Scientist: The target is an HNH endonuclease from Gammaproteobacteria: MAAKTIKEINNKYSYTDENPGGKTDASLVSCAQCENYNELQYIYNEKLKPYIDKSKFTEQKAITALEETCNELKNPRKRTDFYKTLSTKLNITIE

The starting nanobody, numbered sequentially along its chain, is: QVQLQESGGGLVQPGGSLRLSCAASGTIYDSNPMGWYRQAPGKERELVASIRGIRHIYYAESVEGRFTISRDNVKNTLYLQMNSLKPEDTAMYYCRDFFHESWGQGTQVTVSS

The predicted pose of the binder on its target:
């Protein structure tokens, strides 16, 4: 079932299964919620929302891209790979 | 966007202490994954410590027990408390915001007798 919200994406994952800790932890993207930190929500707000506001793509397209990126990049998900894949899916450059 | 400014470096004798600060400006989310790297002359930049959230902290083995990473979200500042400094800790220290993939300019730490 395609996610319609970021929370629906988060609910498909468990943080402890996704991010085992250690030296690479901060460089990885978690598709699960981590305590009070929701990386997908912050990527949406900071990196994608400006394009939605300019009508480059819809909110639904952004959420679909996030869901597909989480599914296609197997754990561990390097942040650089996540941003690159998401950029390709939405035809933007995430900086 | 975020801009990072490190401070607190300097010259210190072995066994001494320094506290590095990294002031952040721009959009900062609470619990952004952040960290400290260092680069000694002729060596690659290496991760020293990182923090995500309140309990996901990593330290490099060479500094564990001597360095403490912390953050003050009210001041948007990341800290590195460095105790029991050794000559091998001499390096340029850089602040990193992993979410924005941003670096600071660095602050020099020199530990020599």
């Amino acid at each position: 079932m395609a996610a319609k919200t970021i929370k629906e994406i988060n609910n498909k994952y468990s943080y402890t299964d996704e991010n085992p800790g250690g030296k690479t932890d901060a460089s990885l993207v978690s598709c699960a919620q981590c305590e009070n930190y929701n990386e997908l929500q912050y990527i949406y707000n900071e990196k994608l929302k400006p394009y939605i506001d300019k009508s480059k793509f819809t909110e639904q397209k952004a959420i679909t891209a996030l869901e597909e990126t989480c599914n296609e990049l197997k754990n561990p998900r390097k942040r650089t790979d996540f941003y690159k894949t998401l950029s390709t899916k939405l035809n933007i450059t995430i900086e | 966007q975020v801009q990072l400014q490190e401070s607190g470096g300097g010259l210190v004798q072995p066994g001494g202490s320094l506290r590095l600060s990294c002031a952040a400006s721009g959009t900062i989310y609470d619990s952004n994954p952040m960290g400290w790297y260092r680069q000694a002359p002729g060596k690659e930049r290496e991760l020293v410590a990182s923090i995500r959230g309140i309990r996901h902290i990593y330290y490099a083995e060479s500094v564990e027990g001597r360095f403490t990473i912390s953050r003050d979200n009210v001041k948007n500042t990341l800290y590195l408390q460095m105790n029991s400094l050794k000559p091998e800790d001499t390096a340029m220290y850089y602040c990193r915001d992993f979410f924005h993939e941003s670096w600071g300019q660095g602050t020099q730490v020199t530990v020599s007798s």

All structures and outcomes here are computed predictions, with nothing measured in a lab.

What do the binder replacements Asn32 to Leu and Phe98 to Tyr do?

Colleague: Predicted affinity is far lower. Asn32 only grazes target Tyr37, while Phe98 rests on target Ala26 and Ser27, its backbone hydrogen bonding to Arg79. The variant has no reliable pose, so contacts cannot show which replacement matters.

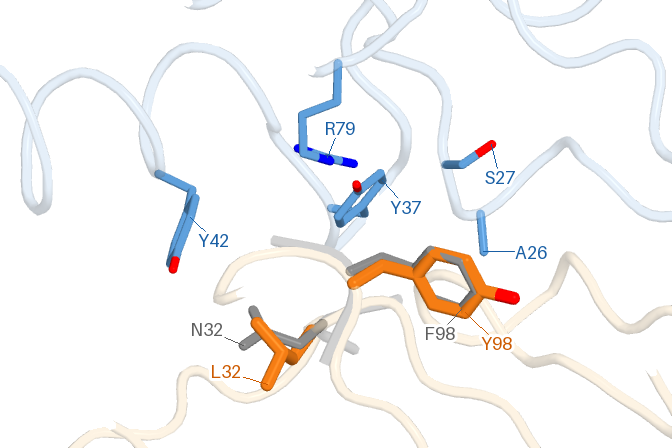
Phe98 to Tyr and Asn32 to Leu near target Ala26, Ser27, Tyr37 and Arg79, with old side chains gray, new ones orange and target residues blue. In every panel, a dashed line is a polar contact in that particular model; the text follows the consensus of the predictions, so the two can differ.

Scientist: From the start again, what about Phe98 to Leu with Glu101 to Val?

Colleague: It is predicted to bind much worse. Both original residues contact target Arg79. Removing an aromatic ring and a negative charge beside that arginine could be costly, but the variant's placement is too uncertain to tell.

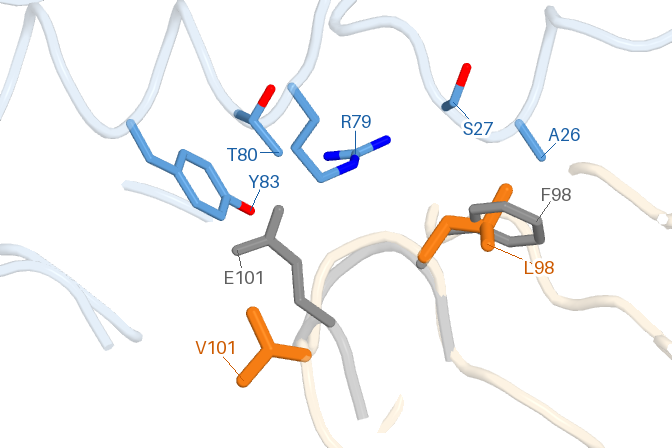
Phe98 to Leu and Glu101 to Val, overlaid on the earlier pose near target Ala26, Ser27 and Arg79.

Scientist: And Asn32 to Leu with Ile54 to Glu?

Colleague: Predicted affinity is higher, and this becomes the working design. Leu32 reaches target Tyr42, which also gains a hydrogen bond from the binder's Asp30 backbone, and binder Arg52 settles against target Tyr37. Ile54's backbone bond to target Glu35 gives way to a close approach of two negative charges. The added packing may outweigh that repulsion, though neither replacement is isolated.

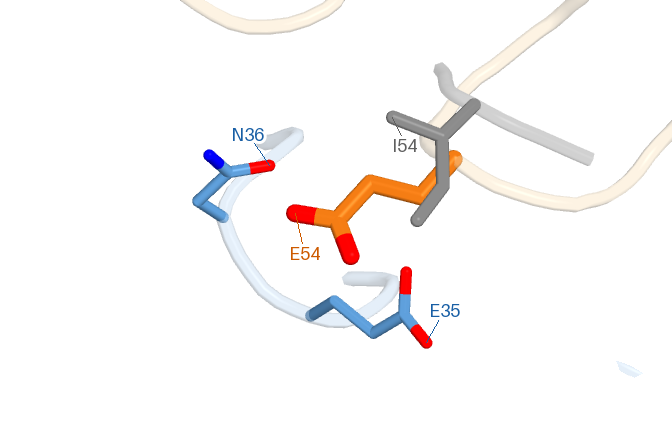
Ile54 to Glu beside target Glu35 and Asn36.

Scientist: Building on that, how do Tyr29 to His and Phe98 to Asp fare?

Colleague: They make a far poorer predicted binder. Tyr29 lies against target Tyr42, Asn45 and Glu46, hydrogen bonding to the last. Histidine has less reach, and Asp98 puts a charge where a ring covered target Ala26 and Ser27. Without a dependable pose, either explanation is tentative.

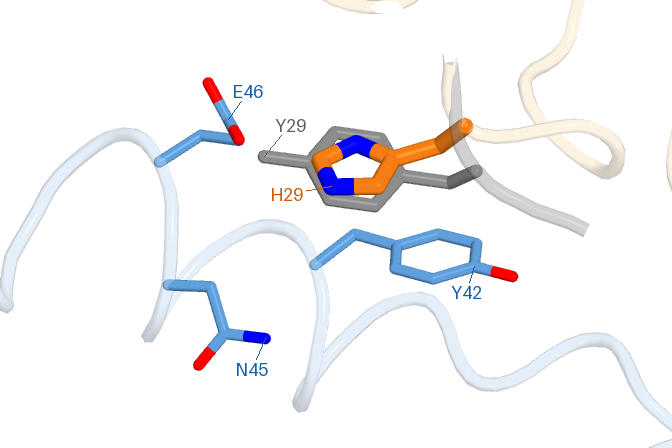
Tyr29 to His near target Tyr42, Asn45 and Glu46.

Scientist: What happens with Arg52 to Gln and Tyr58 to Phe?

Colleague: The pair is predicted to impair binding severely, and its placement is unresolved. Arg52 forms a salt bridge with target Glu39 and hydrogen bonds to Tyr15 and the backbones of Asp25 and Leu28. Shorter, neutral glutamine probably cannot sustain that network. Phe58 retains the ring that meets target Gly22 and Lys23, although losing the hydroxyl might also matter.

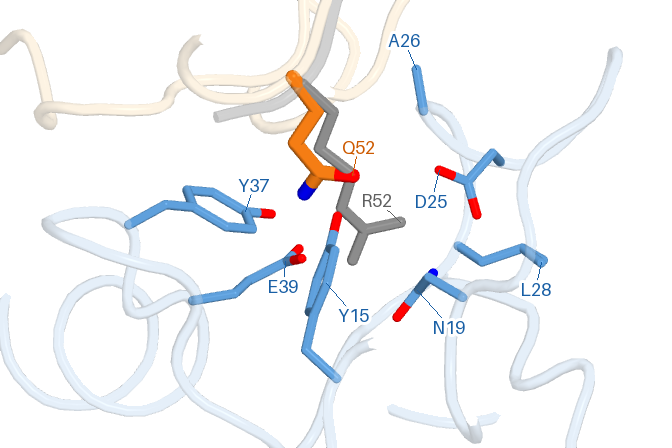
Arg52 to Gln, overlaid on the earlier pose among target Tyr15, Asp25, Leu28 and Glu39.

Scientist: The next round has Ser31 to Gly and His56 to Arg. How does it go?

Colleague: It is predicted to bind better, and both replacements join the working design. Gly31 gives up serine's hydrogen bond to target Asn36, and binder Leu32 eases off target Tyr42. His56 touched target Tyr15 and Cys34; the longer arginine keeps Tyr15 and hydrogen bonds to the Asn19 backbone, which may repay those losses.

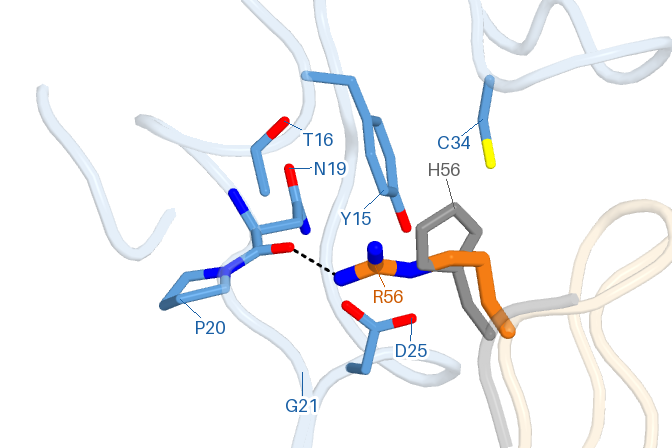
His56 to Arg near target Tyr15, Asn19 and Cys34.

Scientist: What about Gly31 to Ser with Gly53 to Leu?

Colleague: Predicted affinity is much lower, with no trustworthy pose. Gly31 skims target Asn36 and Tyr37, and Gly53 lies just off the target loop from Cys34 to Tyr37. Since Ser31 was accommodated earlier, crowding by Leu53 seems the likelier cause.

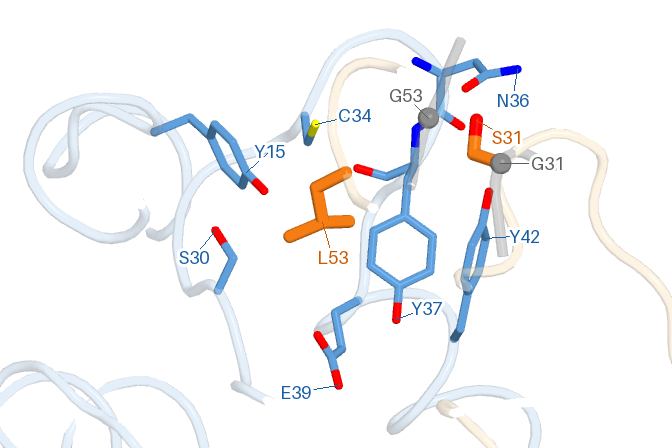
Gly53 to Leu and Gly31 to Ser, overlaid on the earlier pose near target Cys34, Asn36 and Tyr37.

Scientist: And Tyr29 to Met with His100 to Arg?

Colleague: That is a much poorer predicted binder. His100 only brushed target Glu46, and Arg100 forms a salt bridge with it. However, Met29 holds none of tyrosine's contacts, and binder Phe98 loses its backbone bond to target Arg79. The new charge pair apparently cannot make up for these losses.

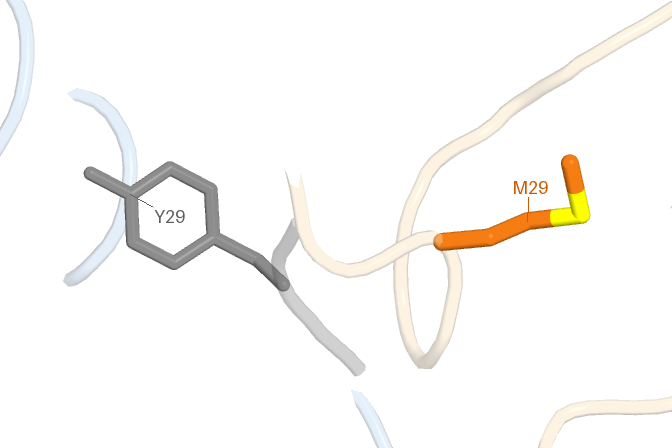
Tyr29 to Met, with the old binder overlaid on the new pose and no target residue near enough to draw.

Scientist: How about Asp30 to Ser and Arg56 to His?

Colleague: The variant is predicted to bind worse. Ser30 preserves the contact with target Asn36 and the backbone bond to Tyr42. His56 lies against target Tyr15 and Cys34 but lacks the bond to Asn19. Binder Leu32 regains target Tyr42 without rescuing the design, suggesting that arginine's reach matters more.

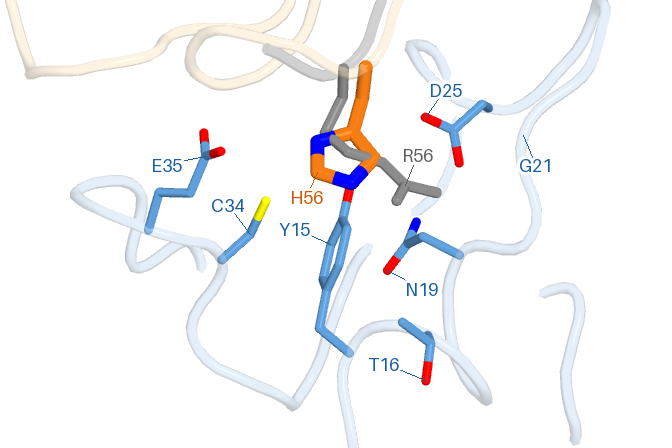
Arg56 to His near target Tyr15, Asn19 and Cys34.

Scientist: What do Tyr58 to Glu and Phe99 to Ile give?

Colleague: Far lower predicted affinity. Tyr58 covers target Gly22 and Lys23, while Phe99 spans Glu39, Tyr42, Ile43 and Glu46 on a target helix. Losing both broad rings plausibly removes too much packing, but no clear pose emerges to confirm it.

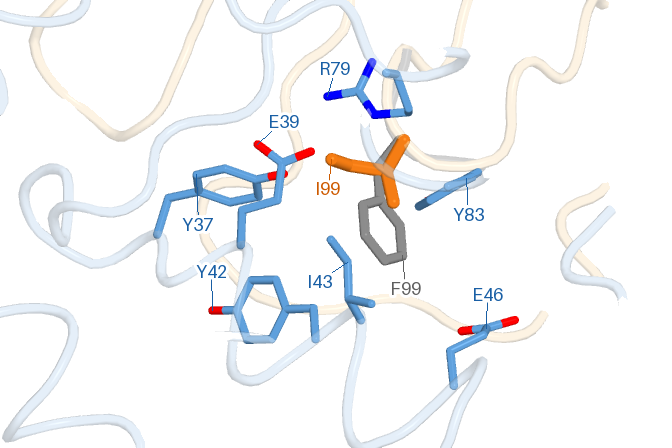
Phe99 to Ile, overlaid on the earlier pose near target Glu39, Tyr42, Ile43 and Glu46.

Scientist: Suppose Phe99 to Ile comes with Ser50 to Leu?

Colleague: This too is predicted to bind far worse. Ser50 hardly reached target Ala26, whereas Leu50 presses against it and Lys23. Ile99 meets target Tyr37, Glu39 and Tyr42 but loses Ile43 and Glu46, and binder Tyr29 shifts from target Tyr42 and Glu46 to Asn36 and Tyr37. The hold on the helix seems disturbed, perhaps by either replacement.

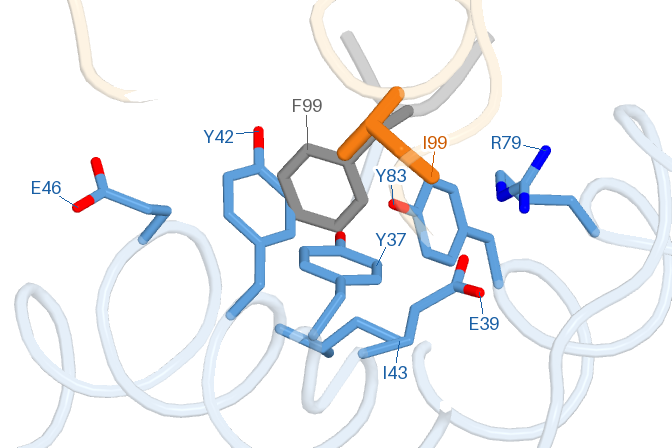
Phe99 to Ile near target Tyr37, Glu39, Tyr42 and Ile43.

Scientist: What about Tyr29 to Leu with Phe98 to Trp?

Colleague: They are predicted to impair binding greatly. Leu29, like methionine, finds no lasting contact, so hydrophobicity alone appears insufficient there. Trp98 still covers target Ala26 and Ser27 but loses the backbone bond to Arg79.

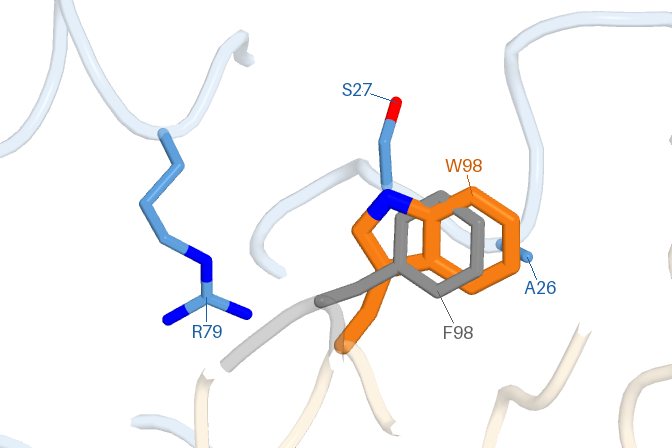
Phe98 to Trp beside target Ala26, Ser27 and Arg79.

Scientist: And the round with Asp30 to Glu and Tyr58 to Gln?

Colleague: Predicted affinity is much lower. Gln58 adds hydrogen bonds to the backbones of target Gly22 and Thr24, but Glu30 loses the backbone bond to target Tyr42. Binder Arg52, Arg55 and Arg56 also lose contacts with target Tyr37, Glu35 and Tyr15, respectively. The local gains seem outweighed by a poorer overall fit.

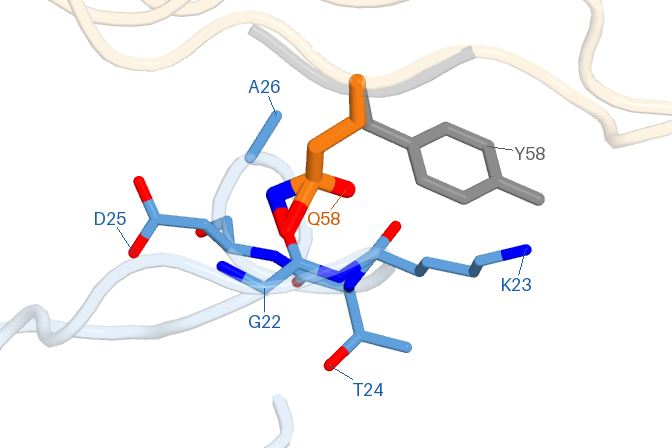
Tyr58 to Gln near target Gly22, Lys23 and Thr24, with the old binder overlaid on the new pose.

Scientist: How do Tyr29 to Met and Leu32 to Phe fare?

Colleague: They yield a far poorer predicted binder. Phe32 sits against target Tyr37 and Tyr42, which leucine only grazed. Yet Met29 again has no stable partner, and binder Phe99 loses target Glu39. A ring at 32 apparently cannot stand in for the one at 29.

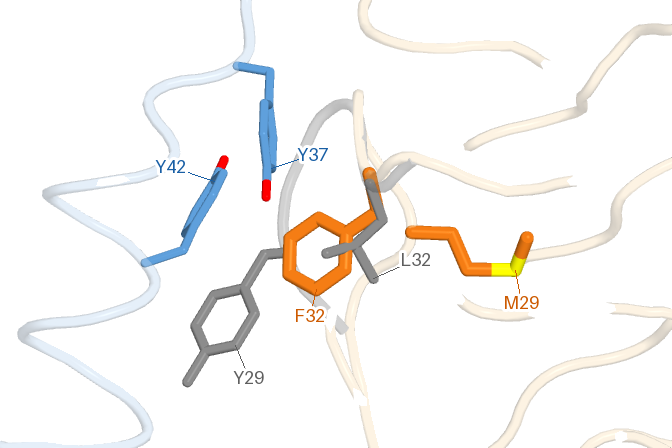
Tyr29 to Met and Leu32 to Phe with target Tyr37 and Tyr42, the old binder overlaid on the new pose.

Scientist: What follows from Phe99 to Trp and His100 to Arg?

Colleague: The design is predicted to bind much worse. Trp99 hydrogen bonds to target Glu39 and, through its backbone, Tyr42, but leaves Ile43 and Glu46. Arg100 makes no salt bridge this time, and binder Asp30 and Pro33 lose their holds on target Tyr42 and Tyr37. The larger ring may unsettle its neighbors.

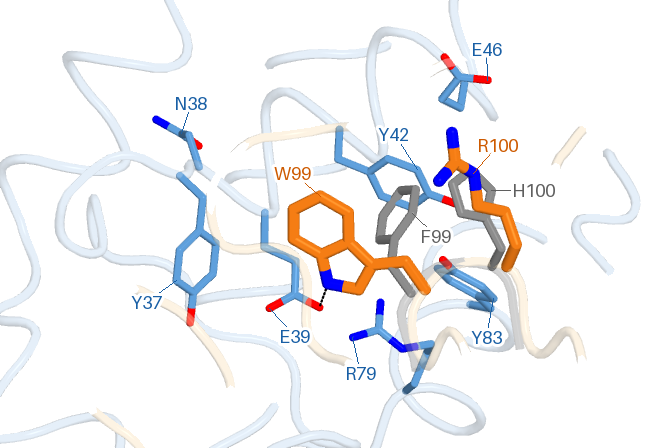
Phe99 to Trp and His100 to Arg near target Tyr37, Glu39, Tyr42 and Glu46.

Scientist: And Asp30 to Ala with Gly53 to Asp?

Colleague: Predicted affinity is lower. Ala30 keeps aspartate's contacts, since the bond to target Tyr42 uses the binder's backbone. Asp53 brings a negative charge beside target Glu35, and binder Glu54 and Arg55 lose their backbone bonds to that residue. Repulsion or added bulk is a plausible cause, and bulk would also fit the Leu53 result.

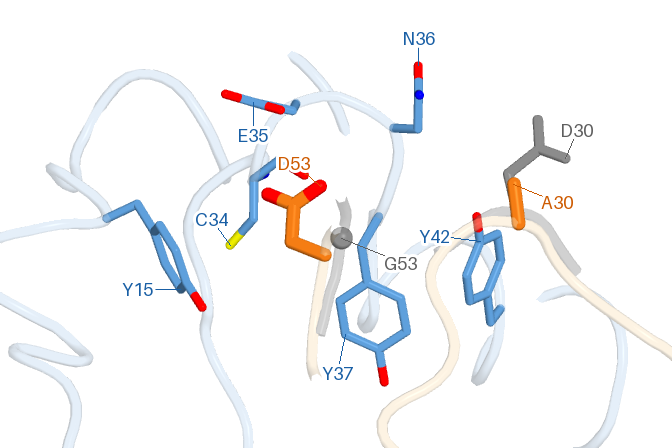
Gly53 to Asp and Asp30 to Ala near target Glu35, Asn36 and Tyr42.

Scientist: What about Arg56 to Ser with Phe98 to Tyr?

Colleague: It is a poorer predicted binder. Ser56 hydrogen bonds to target Asp25 but gives up Tyr15 and Asn19. Tyr98 stays on target Ala26 and Ser27 while losing the backbone bond to Arg79. Either loss could contribute.

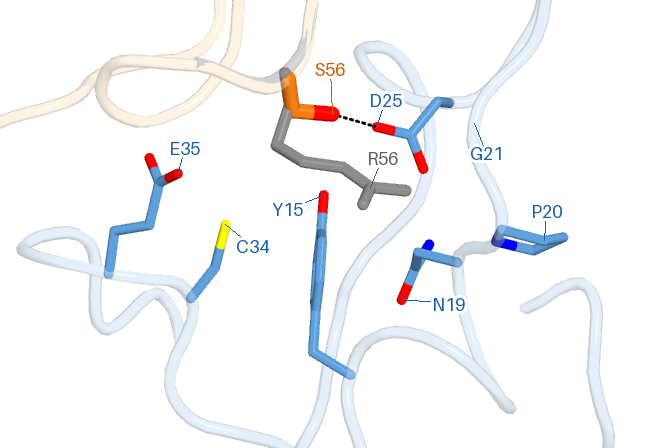
Arg56 to Ser near target Tyr15, Asn19 and Asp25.

Scientist: Which design comes out best overall?

Colleague: The one carrying Ser31 to Gly, Asn32 to Leu, Ile54 to Glu and His56 to Arg. It is predicted to bind far better than the start, with a confidently modelled interface. Its sequence is: QVQLQESGGGLVQPGGSLRLSCAASGTIYDGLPMGWYRQAPGKERELVASIRGERRIYYAESVEGRFTISRDNVKNTLYLQMNSLKPEDTAMYYCRDFFHESWGQGTQVTVSS

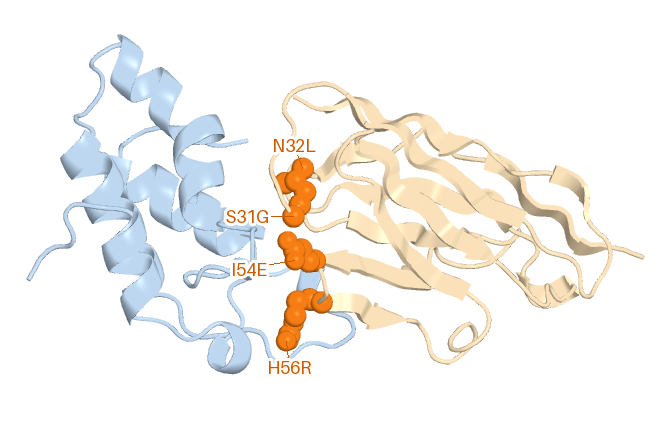
The final complex, with the target pale blue, the binder pale orange and side chains that differ from the start as orange spheres.

Scientist: So what does this target want from a binder?

Colleague: The predictions favor aromatic rings of particular sizes: binder Tyr29 and Phe99 on the target helix bearing Tyr42 and Glu46, Phe98 over target Ala26 and Ser27 with its backbone bonded to Arg79, and Tyr58 against target Gly22 and Lys23. They also favor long, positive hydrogen bond donors, with binder Arg52 reaching target Glu39 and nearby backbone, and Arg56 reaching target Tyr15 and Asn19. Gly31, Leu32 and Glu54 accompany the gains, but replacements come in pairs, so individual preferences remain inferences.

The predictions argue against bulk or negative charge at binder position 53, aliphatic side chains at 29, and resizing the rings at 98 and 99. Position 30 keeps its backbone bond with aspartate, serine or alanine, but loses it in the glutamate variant. Above all, they disfavor adding a hydrogen bond or salt bridge at the expense of the aromatic contacts along the target helix.